# Fitting a helical minibinder to a DUF11 domain-containing protein

This site on a DUF11 domain-containing protein from Arthrobacter poses a mixed chemical problem. Its strands place nonpolar side chains among polar and charged ones, beside a proline-rich loop. A binder must displace water from this surface while keeping buried polar groups satisfied.

Target sequence: MTEPPSESSPPTTAPSLPTDVSTSLNAIDALQDHTCAAGPDGQWTFKGTLVNSSDKAKTYTVAIAVTVGAAVQGHALITETVQAGKSAEVSAENFAKTTGQTGTCEPVVSVEDAS

Starting binder, 94 residues in three helices: NLAARRLRRMMREIRRYIRESHDLIMELKRAGDREGLKKLFGDILNVAANLRQDVREEAKDAPDSMRDEVDRAIKEAEKDLHDLLTLIEEILNQ

The predicted pose of the binder on its target:
């Protein structure tokens, strides 16, 4: 039995959300003293400090990936709630591995009011 | 309630985005398009990073009775986006 063509489109174009993702403000300024680097064994560690200088508790999401050319070596998503006027350390250990190649690591940070 | 309708539309669009992204991952895999997969990975990671902020902003004017629905939708979408990211990593490292 043959089927069917009513394939949903393989999208030759990337799907998109209408307004949200590429226009959201990156709250990277709240992520202070951060590092993202491979150790001697090629395992990647991210560390940083989220600083909430506002008068409300905030929940942050930190998204991180390590890439080498077209390859993706790993990613981490960290969610952390930081009370008004406080700071919190965040980290991801061994979330990616490279073998002698130069990797690129760039965090993205978003923020919302904690309920 | 207009705010509730907008919020539910956004949540439906997030689910559609996840479904379409999965289909695109599979098409790019079949085509051997590694650069396309890397670009899609970056797009999906950025969506995952901003998901909570975007949904909570839209939910500001919605009825408090929707809070549990919104929390569940966020958690489900976060899991699904994580699974997409992991799938791309597996494809690109295999």
């Amino acid at each position: 039995m043959t089927e069917p063509p009513s394939e949903s489109s393989p999208p030759t174009t990337a799907p998109s959300l209408p307004t949200d993702v590429s226009t959201s403000l990156n709250a990277i300024d709240a992520l202070q003293d951060h590092t993202c680097a491979a150790g001697p064994d090629g395992q990647w560690t991210f560390k940083g400090t989220l600083v909430n200088s506002s008068d409300k508790a905030k929940t942050y999401t930190v998204a991180i990936a390590v890439t080498v050319g077209a390859a993706v070596q790993g990613h981490a998503l960290i969610t952390e709630t930081v009370q008004a006027g406080k700071s919190a350390e965040v980290s991801a250990e061994n979330f990616a591995k490279t073998t002698g190649q130069t990797g690129t690591c760039e965090p993205v940070v978003s923020v919302e009011d904690a309920s | 309630n207009l705010a509730a309708r907008r919020l539910r539309r956004m949540m439906r669009e997030i689910r559609r985005y996840i479904r379409e992204s999965h289909d695109l991952i599979m098409e790019l895999k079949r085509a051997g398009d590694r650069e396309g997969l890397k670009k899609l990975f970056g797009d999906i990671l950025n969506v995952a990073a901003n998901l909570r902020q975007d949904v909570r902003e839209e939910a500001k004017d919605a009825p408090d009775s929707m809070r549990d629905e919104v929390d569940r939708a966020i958690k489900e979408a976060e899991k699904d986006l994580h699974d997409l990211l992991t799938l791309i990593e597996e494809i690109l490292n295999q």

All structures and outcomes here were predicted by computation, not measured. Each round compared a variant with the baseline, the best design up to that point.

## 1. Asn93Ile

Binder Asn93, on helix 3, hydrogen-bonded to the backbone of target Val72. Consider Asn93Ile, which was predicted to leave binding about the same. Isoleucine made no lasting contact, suggesting that this hydrogen bond contributed little. The starting design remained the baseline.

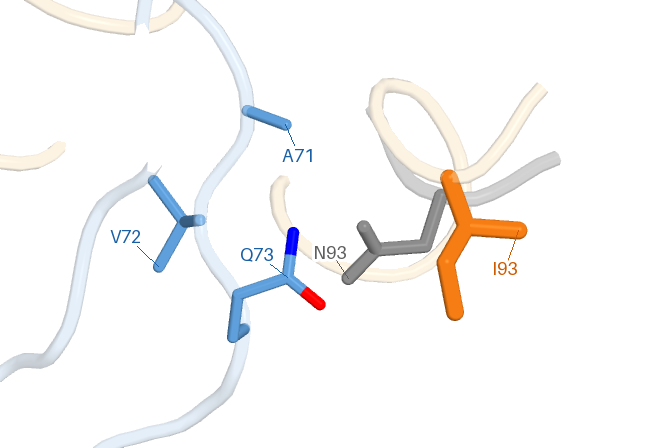
Asn93Ile beside target Ala71, Val72 and Gln73, with the old side chain gray, the new one orange and target residues blue. In every panel, a dashed line is a polar contact in that particular model; the text follows the consensus of the predictions, so the two can differ.

## 2. Leu24Arg

Binder Leu24, on helix 1, grazed the target loop around Thr13. In the Leu24Arg variant, predicted binding was about as strong as in the baseline. Arginine contacted target Thr12, Thr13 and Pro15 and hydrogen-bonded to the Thr13 backbone. The cost of ordering its flexible side chain may have offset these gains. Leucine stayed.

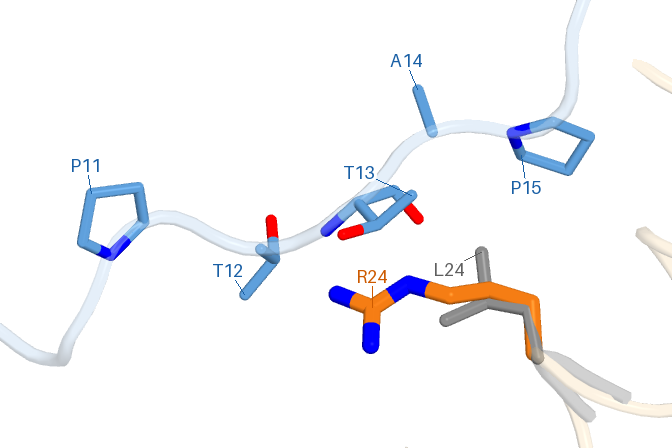
Leu24Arg beside target residues Pro11 through Pro15.

## 3. Leu45Phe

Binder Leu45, on helix 2, rested against target Ala63. The prediction for Leu45Phe was favorable, and it became the baseline. Phenylalanine kept that contact and also reached target Ile64, Ala65 and Val108. Its broad ring probably shielded more of this nonpolar strand surface from water, with the small alanines leaving it room.

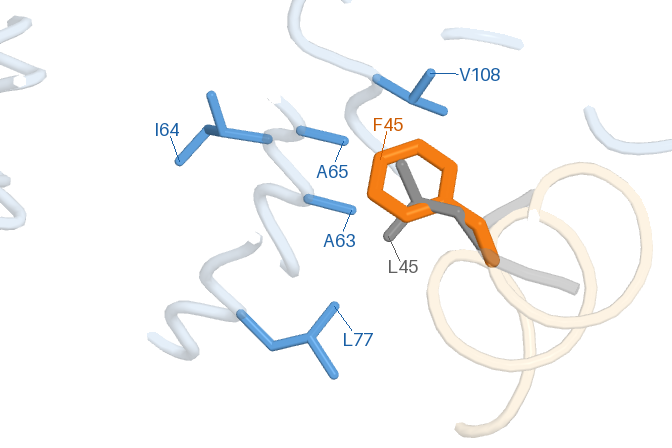
Leu45Phe with target Ala63, Ile64, Ala65 and Val108.

## 4. Asn50Tyr

Binder Asn50, on helix 2, touched target Ser24. Consider Asn50Tyr, which was predicted to worsen binding greatly and was dropped. The variant could not be placed reliably, so contacts offered no explanation. The ring may have been too bulky beside the loop.

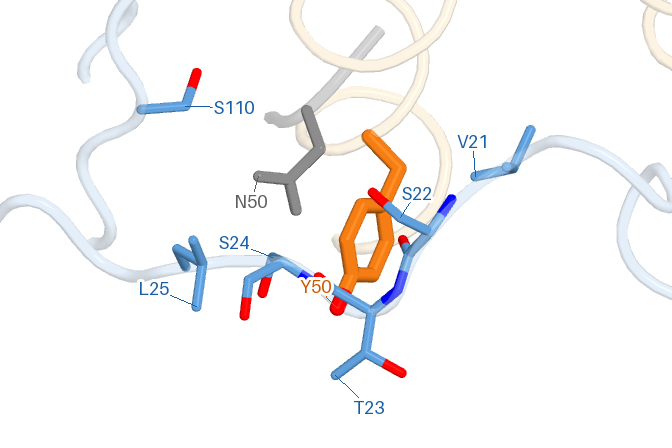
Asn50Tyr laid onto the baseline pose, near target Ser22, Ser24 and Ser110.

## 5. Met10Leu

Binder Met10, on helix 1, lay against target Asp20 and Val21. In the Met10Leu variant, modelled binding roughly matched the baseline. Leucine kept only the Val21 contact, so either nonpolar side chain apparently sufficed. Methionine was retained.

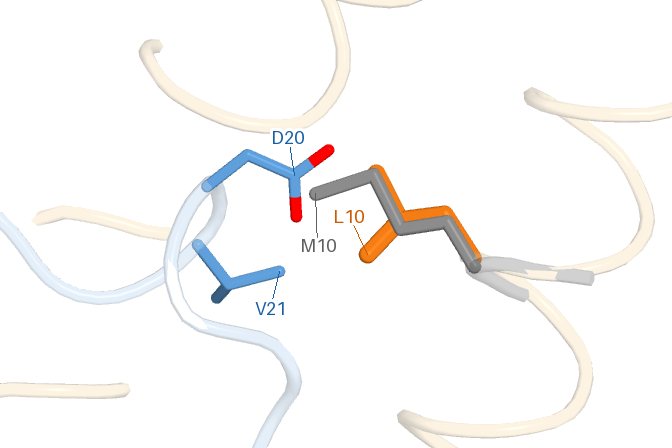
Met10Leu beside target Asp20 and Val21.

## 6. Tyr17Ser/Ala49Gln/Glu89Trp

Binder Tyr17 (helix 1) lay along target Pro15 to Leu17, and binder Ala49 (helix 2) met target Val108 and Ser110. Binder Glu89 (helix 3) touched target Val72 and Gly74 and hydrogen-bonded to His75. The prediction for Tyr17Ser/Ala49Gln/Glu89Trp was strongly unfavorable, and the baseline stood. No dependable complex emerged. Lost packing, crowding and broken hydrogen bonds were all plausible, but could not be separated.

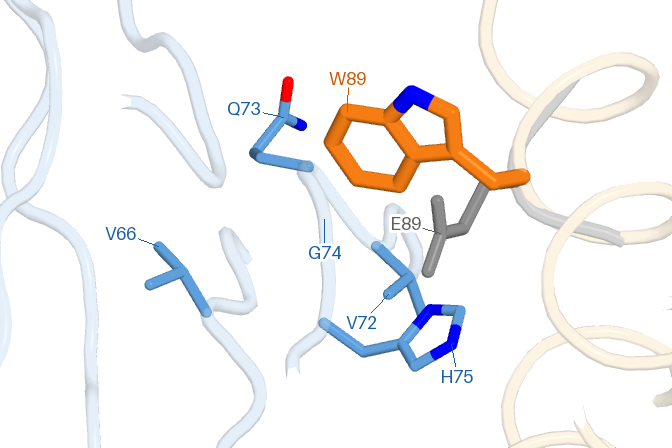
Glu89Trp laid onto the baseline pose, near target Val72 through His75.

## 7. Phe41Tyr/Gln53Arg/Asp68Glu

On helix 2, binder Phe41 touched target Ala65, Val72 and His75, while binder Gln53 met target Ser110 and hydrogen-bonded to the Val111 backbone. Binder Asp68, on helix 3, had no persistent contact. Consider Phe41Tyr/Gln53Arg/Asp68Glu, which improved predicted binding and became the baseline.

Tyrosine kept only target Val72, and the glutamate remained unengaged. Arginine lay along target Ser110 to Glu112 and hydrogen-bonded to the Leu25 backbone. Its reach and positive charge may have suited this acidic neighborhood, but no mutation could be credited alone.

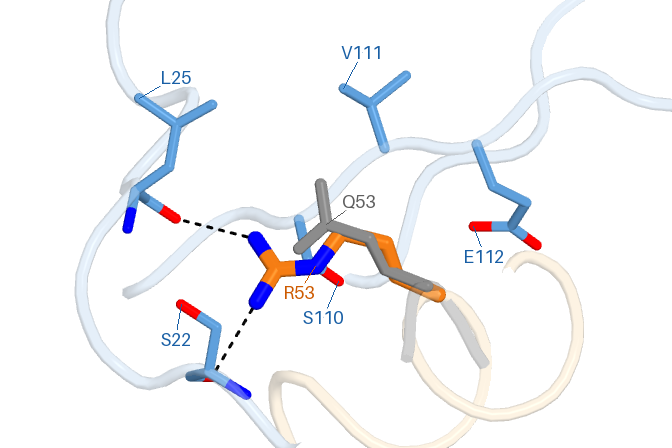
Gln53Arg with target Leu25, Ser110, Val111 and Glu112.

## 8. Arg52Pro

Binder Arg52, on helix 2, contacted target Thr79 and Glu112. In the Arg52Pro variant, predicted binding was far weaker than in the baseline. Proline only brushed target Thr61 and Glu112. It removed a complementary charge and, lacking a backbone amide hydrogen, probably disturbed the helix. Arginine stayed.

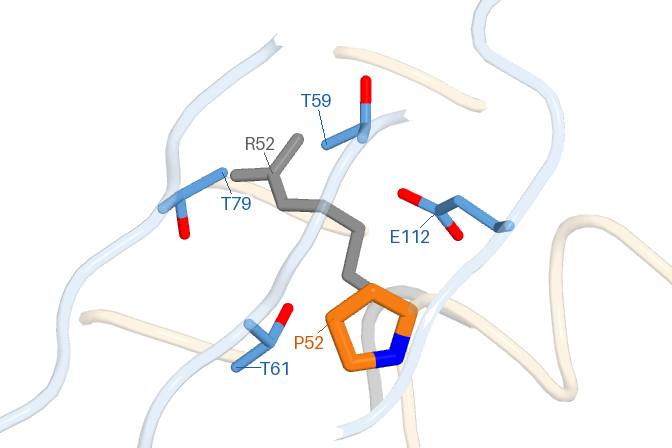
Arg52Pro with target Thr61, Thr79 and Glu112.

## 9. Arg53Asn

Binder Arg53 spanned the target's Leu25 backbone and its strand from Ser110 to Glu112. The prediction for Arg53Asn was strongly unfavorable, so arginine remained. Asparagine kept target Val111 and Glu112 but lost Leu25 and Ser110. A side chain both short and polar probably covered this surface poorly.

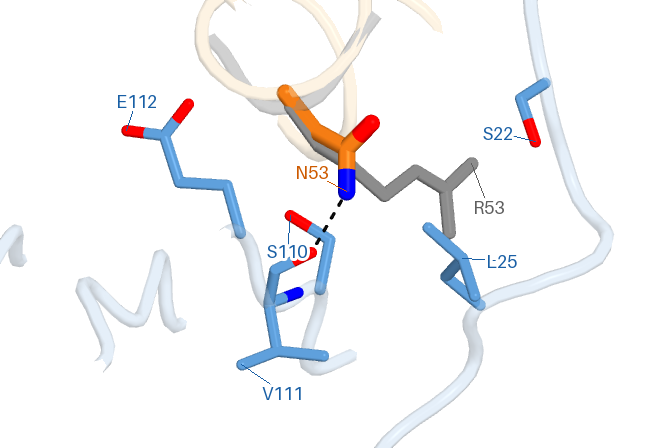
Arg53Asn with target Leu25 and Ser110 through Glu112.

## 10. Ala49Val

Binder Ala49 touched target Val108, and its backbone hydrogen-bonded to target Ser110. Consider Ala49Val, which worsened predicted binding and was set aside. Valine kept both interactions and added target Ala63, but binder Arg53 lost target Ser110, and binder Asp54 lost its hydrogen bond to target Ser22. The branched side chain may have nudged the helix out of its close fit.

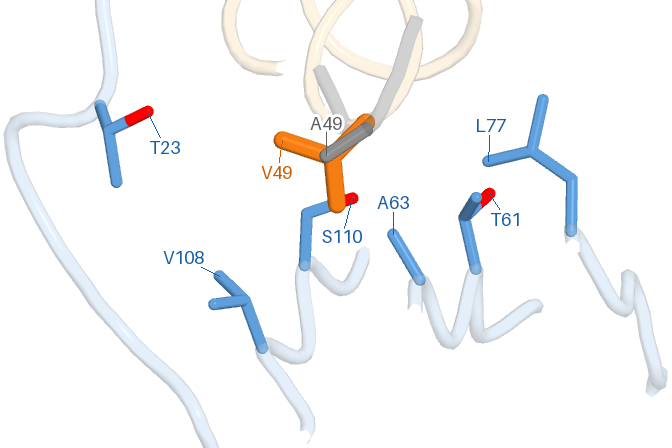
Ala49Val with target Ala63, Val108 and Ser110.

## 11. Glu89Arg

Binder Glu89 hydrogen-bonded to both the backbone and side chain of target His75. In the Glu89Arg variant, computed binding was far weaker, and glutamate was kept. The bound arrangement was uncertain, but replacing a hydrogen-bond acceptor with a longer, positively charged donor probably spoiled the pairing.

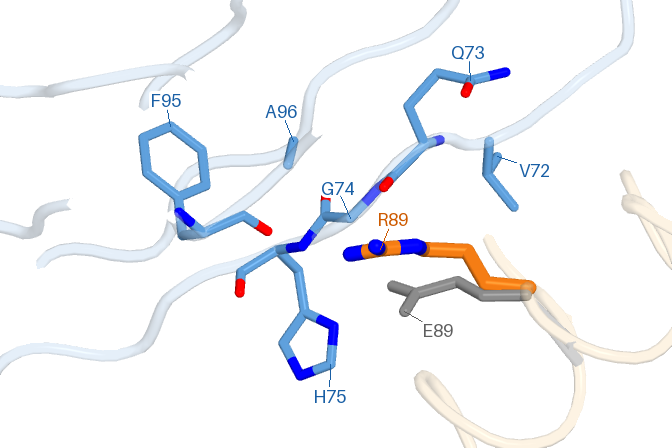
Glu89Arg laid onto the baseline pose, near target Val72, Gly74 and His75.

## 12. Tyr41Gln

Binder Tyr41 leaned on target Val72. The prediction for Tyr41Gln was strongly unfavorable, so tyrosine stayed. Glutamine kept the contact and even hydrogen-bonded to that valine's backbone. Among other shifts, however, binder Phe45 lost target Val108 and binder Lys38 lost its hydrogen bond to target Gly69. An aromatic ring here probably helped seat helix 2.

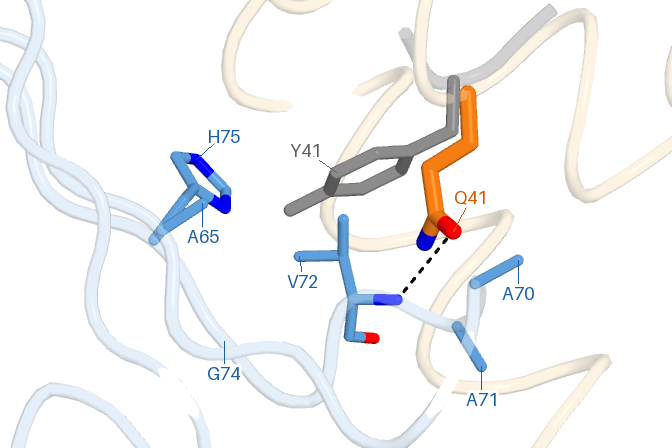
Tyr41Gln with target Ala65, Val72 and His75.

## 13. Phe45Asp

Binder Phe45 covered target Ala63, Ile64, Ala65 and Val108. Consider Phe45Asp, which was predicted to weaken binding severely and was discarded. No trustworthy placement was found. Burying a carboxylate on this nonpolar patch would likely strip away its water without supplying a polar partner.

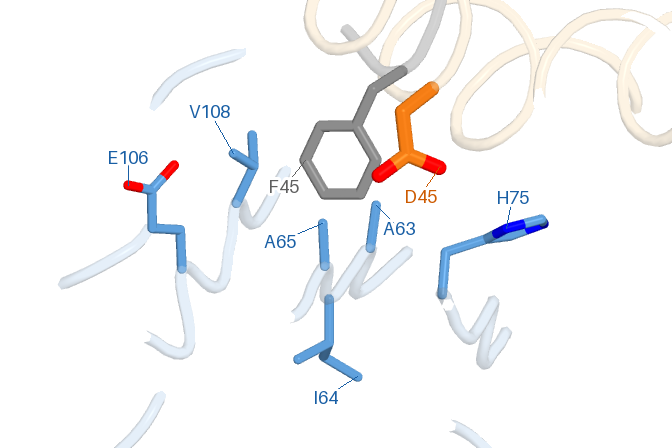
Phe45Asp with target Ala63, Ala65, Glu106 and Val108.

## 14. Glu78Met

Binder Glu78, on helix 3, lightly touched target Leu77 and Thr79. In the Glu78Met variant, predicted binding was stronger, making it the baseline. Methionine merely skimmed target Leu77, so the contacts did not explain the gain. Removing a charge near that leucine may have helped.

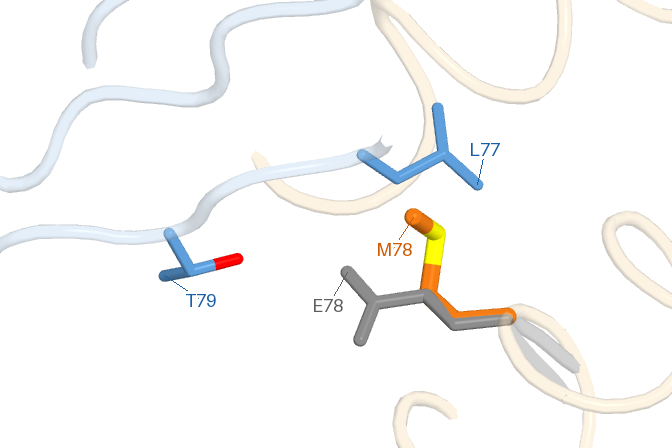
Glu78Met beside target Leu77 and Thr79.

## 15. Glu20His/Phe45Ile/Arg52Glu

Binder Glu20 (helix 1) touched target Pro15, binder Phe45 covered the nonpolar patch, and binder Arg52 met target Thr79 and Glu112. The prediction for Glu20His/Phe45Ile/Arg52Glu was strongly unfavorable, and none was kept. Histidine retained target Pro15, but isoleucine reached only Ala65, and the new glutamate sat close to Glu112. Reduced packing and charge repulsion could both have contributed.

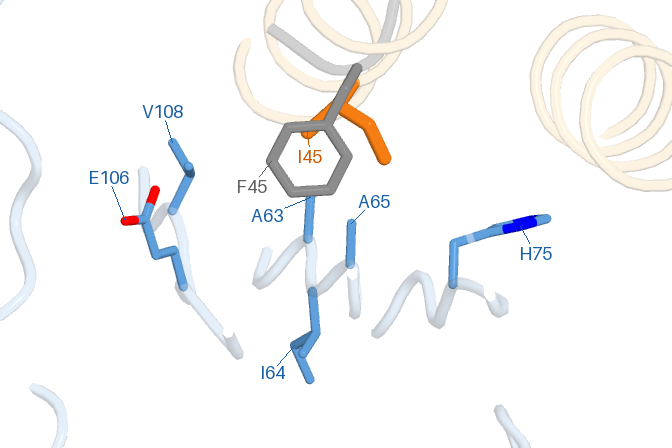
Phe45Ile with target Ala63, Ile64, Ala65 and Val108.

## 16. Arg16Asp/Arg53Leu/His82Ser

Binder Arg16 (helix 1) grazed target Ser16, binder Arg53 bridged target Leu25 and the Ser110 strand, and binder His82 (helix 3) touched and hydrogen-bonded to target His75. Consider Arg16Asp/Arg53Leu/His82Ser, which left predicted binding about level and the baseline unchanged.

Aspartate found no stable partner, leucine touched target Ser110, and serine preserved a hydrogen bond to target His75. Binder Arg53 thus seemed replaceable in this combination. Leucine may have packed better than asparagine had, or the other mutations may have compensated.

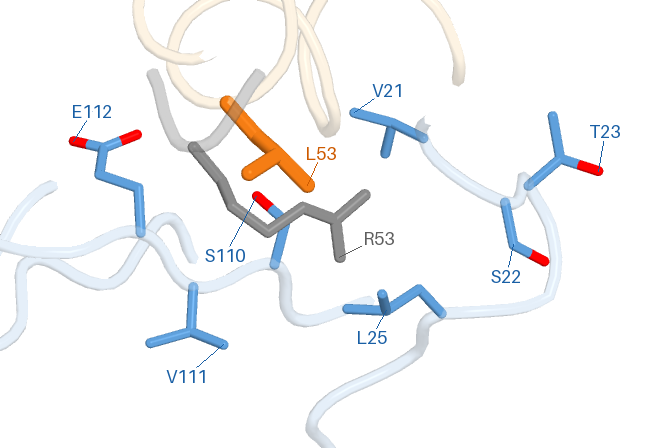
Arg53Leu with target Leu25, Ser110 and Glu112.

## 17. Phe45Leu

Binder Phe45 lay across target Ala63 to Ala65 and Val108. In the Phe45Leu variant, modelled binding was weaker, so the ring stayed. Leucine reached only target Ala63, and added contacts from binder Lys38 and Tyr41 apparently could not compensate. This mirrored round 3 in a later background.

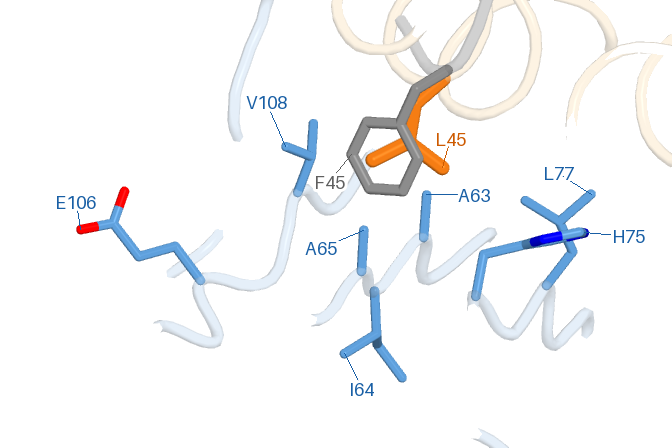
Phe45Leu with target Ala63, Ile64, Ala65 and Val108.

## 18. Glu13Arg/Phe45Asp/Asp54Arg

Binder Glu13 (helix 1) touched target Pro18, binder Phe45 occupied the nonpolar patch, and binder Asp54 (helix 2) brushed target Val21 and Ser22. The prediction for Glu13Arg/Phe45Asp/Asp54Arg was strongly unfavorable, and the baseline held. The complex could not be modelled reliably. Phe45Asp alone had caused a large predicted loss, so little could be inferred about the arginines.

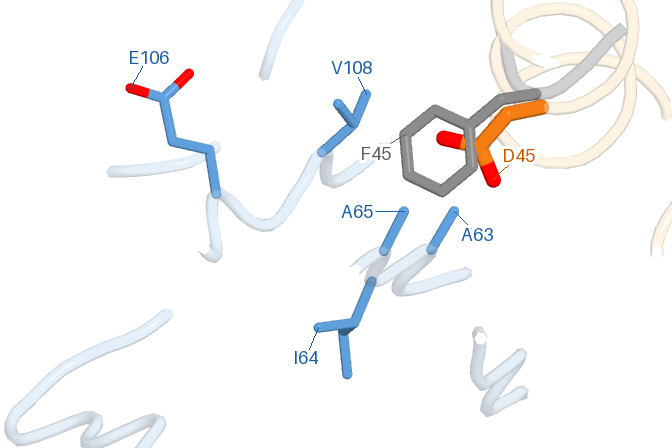
Phe45Asp near target Ala63, Ile64, Ala65 and Val108.

## 19. Arg52Lys/Arg53Pro/Glu89Gln

Binder Arg52 and Arg53 both contacted target Glu112, while binder Glu89 hydrogen-bonded to target His75. Consider Arg52Lys/Arg53Pro/Glu89Gln, which sharply worsened predicted binding and was not kept. No convincing bound structure emerged. Proline may have distorted helix 2, although the two milder substitutions could also have mattered.

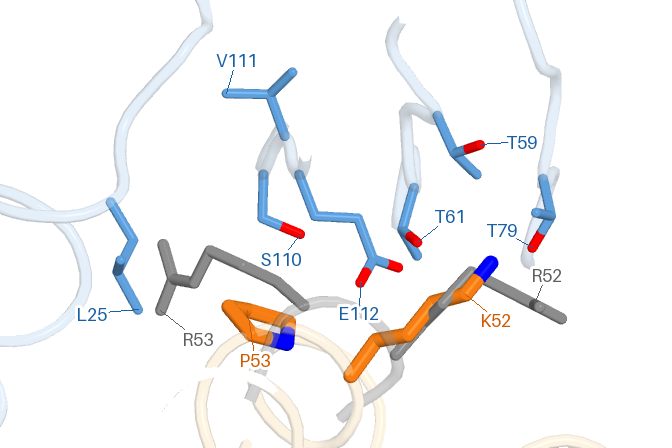
Arg53Pro and Arg52Lys with target Leu25, Thr79, Ser110 and Glu112.

## What this target wants from a binder

The best design carried Phe41Tyr, Leu45Phe, Gln53Arg, Asp68Glu and Glu78Met, and was predicted to bind far better than the start.

Final sequence: NLAARRLRRMMREIRRYIRESHDLIMELKRAGDREGLKKLYGDIFNVAANLRRDVREEAKDAPDSMREEVDRAIKEAMKDLHDLLTLIEEILNQ

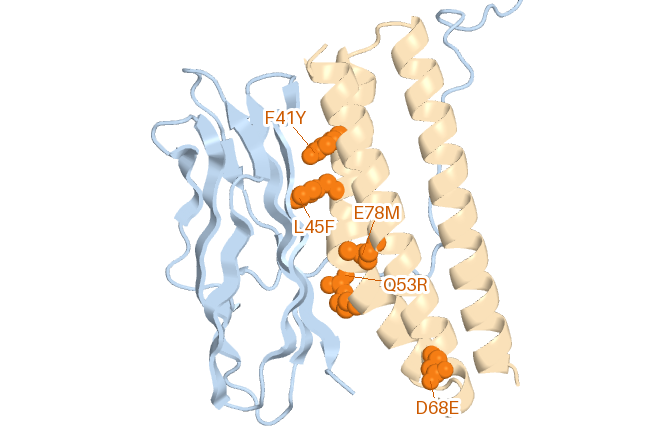
The final complex, target pale blue and binder pale orange, with side chains that differ from the start as orange spheres.

The predictions favored an interface built around binder helix 2. Position 45 did best with phenylalanine over target Ala63, Ile64, Ala65 and Val108. Binder position 41 suited an aromatic ring against target Val72, and position 49 a small alanine. Arginines at binder positions 52 and 53 suited the region around target Glu112, although leucine at 53 was tolerated in one combination.

On helix 3, the predictions favored binder Glu89 as a partner for target His75, and methionine over glutamate at 78. Helix 1 followed the target's proline-rich loop and tolerated the single mutations at binder positions 10 and 24.

The predictions argued against a charge or a smaller side chain at binder position 45, extra bulk at 49 or 50, glutamine at 41, asparagine at 53, arginine at 89 and proline within helix 2. Less directly, they also disfavored an acidic residue facing target Glu112.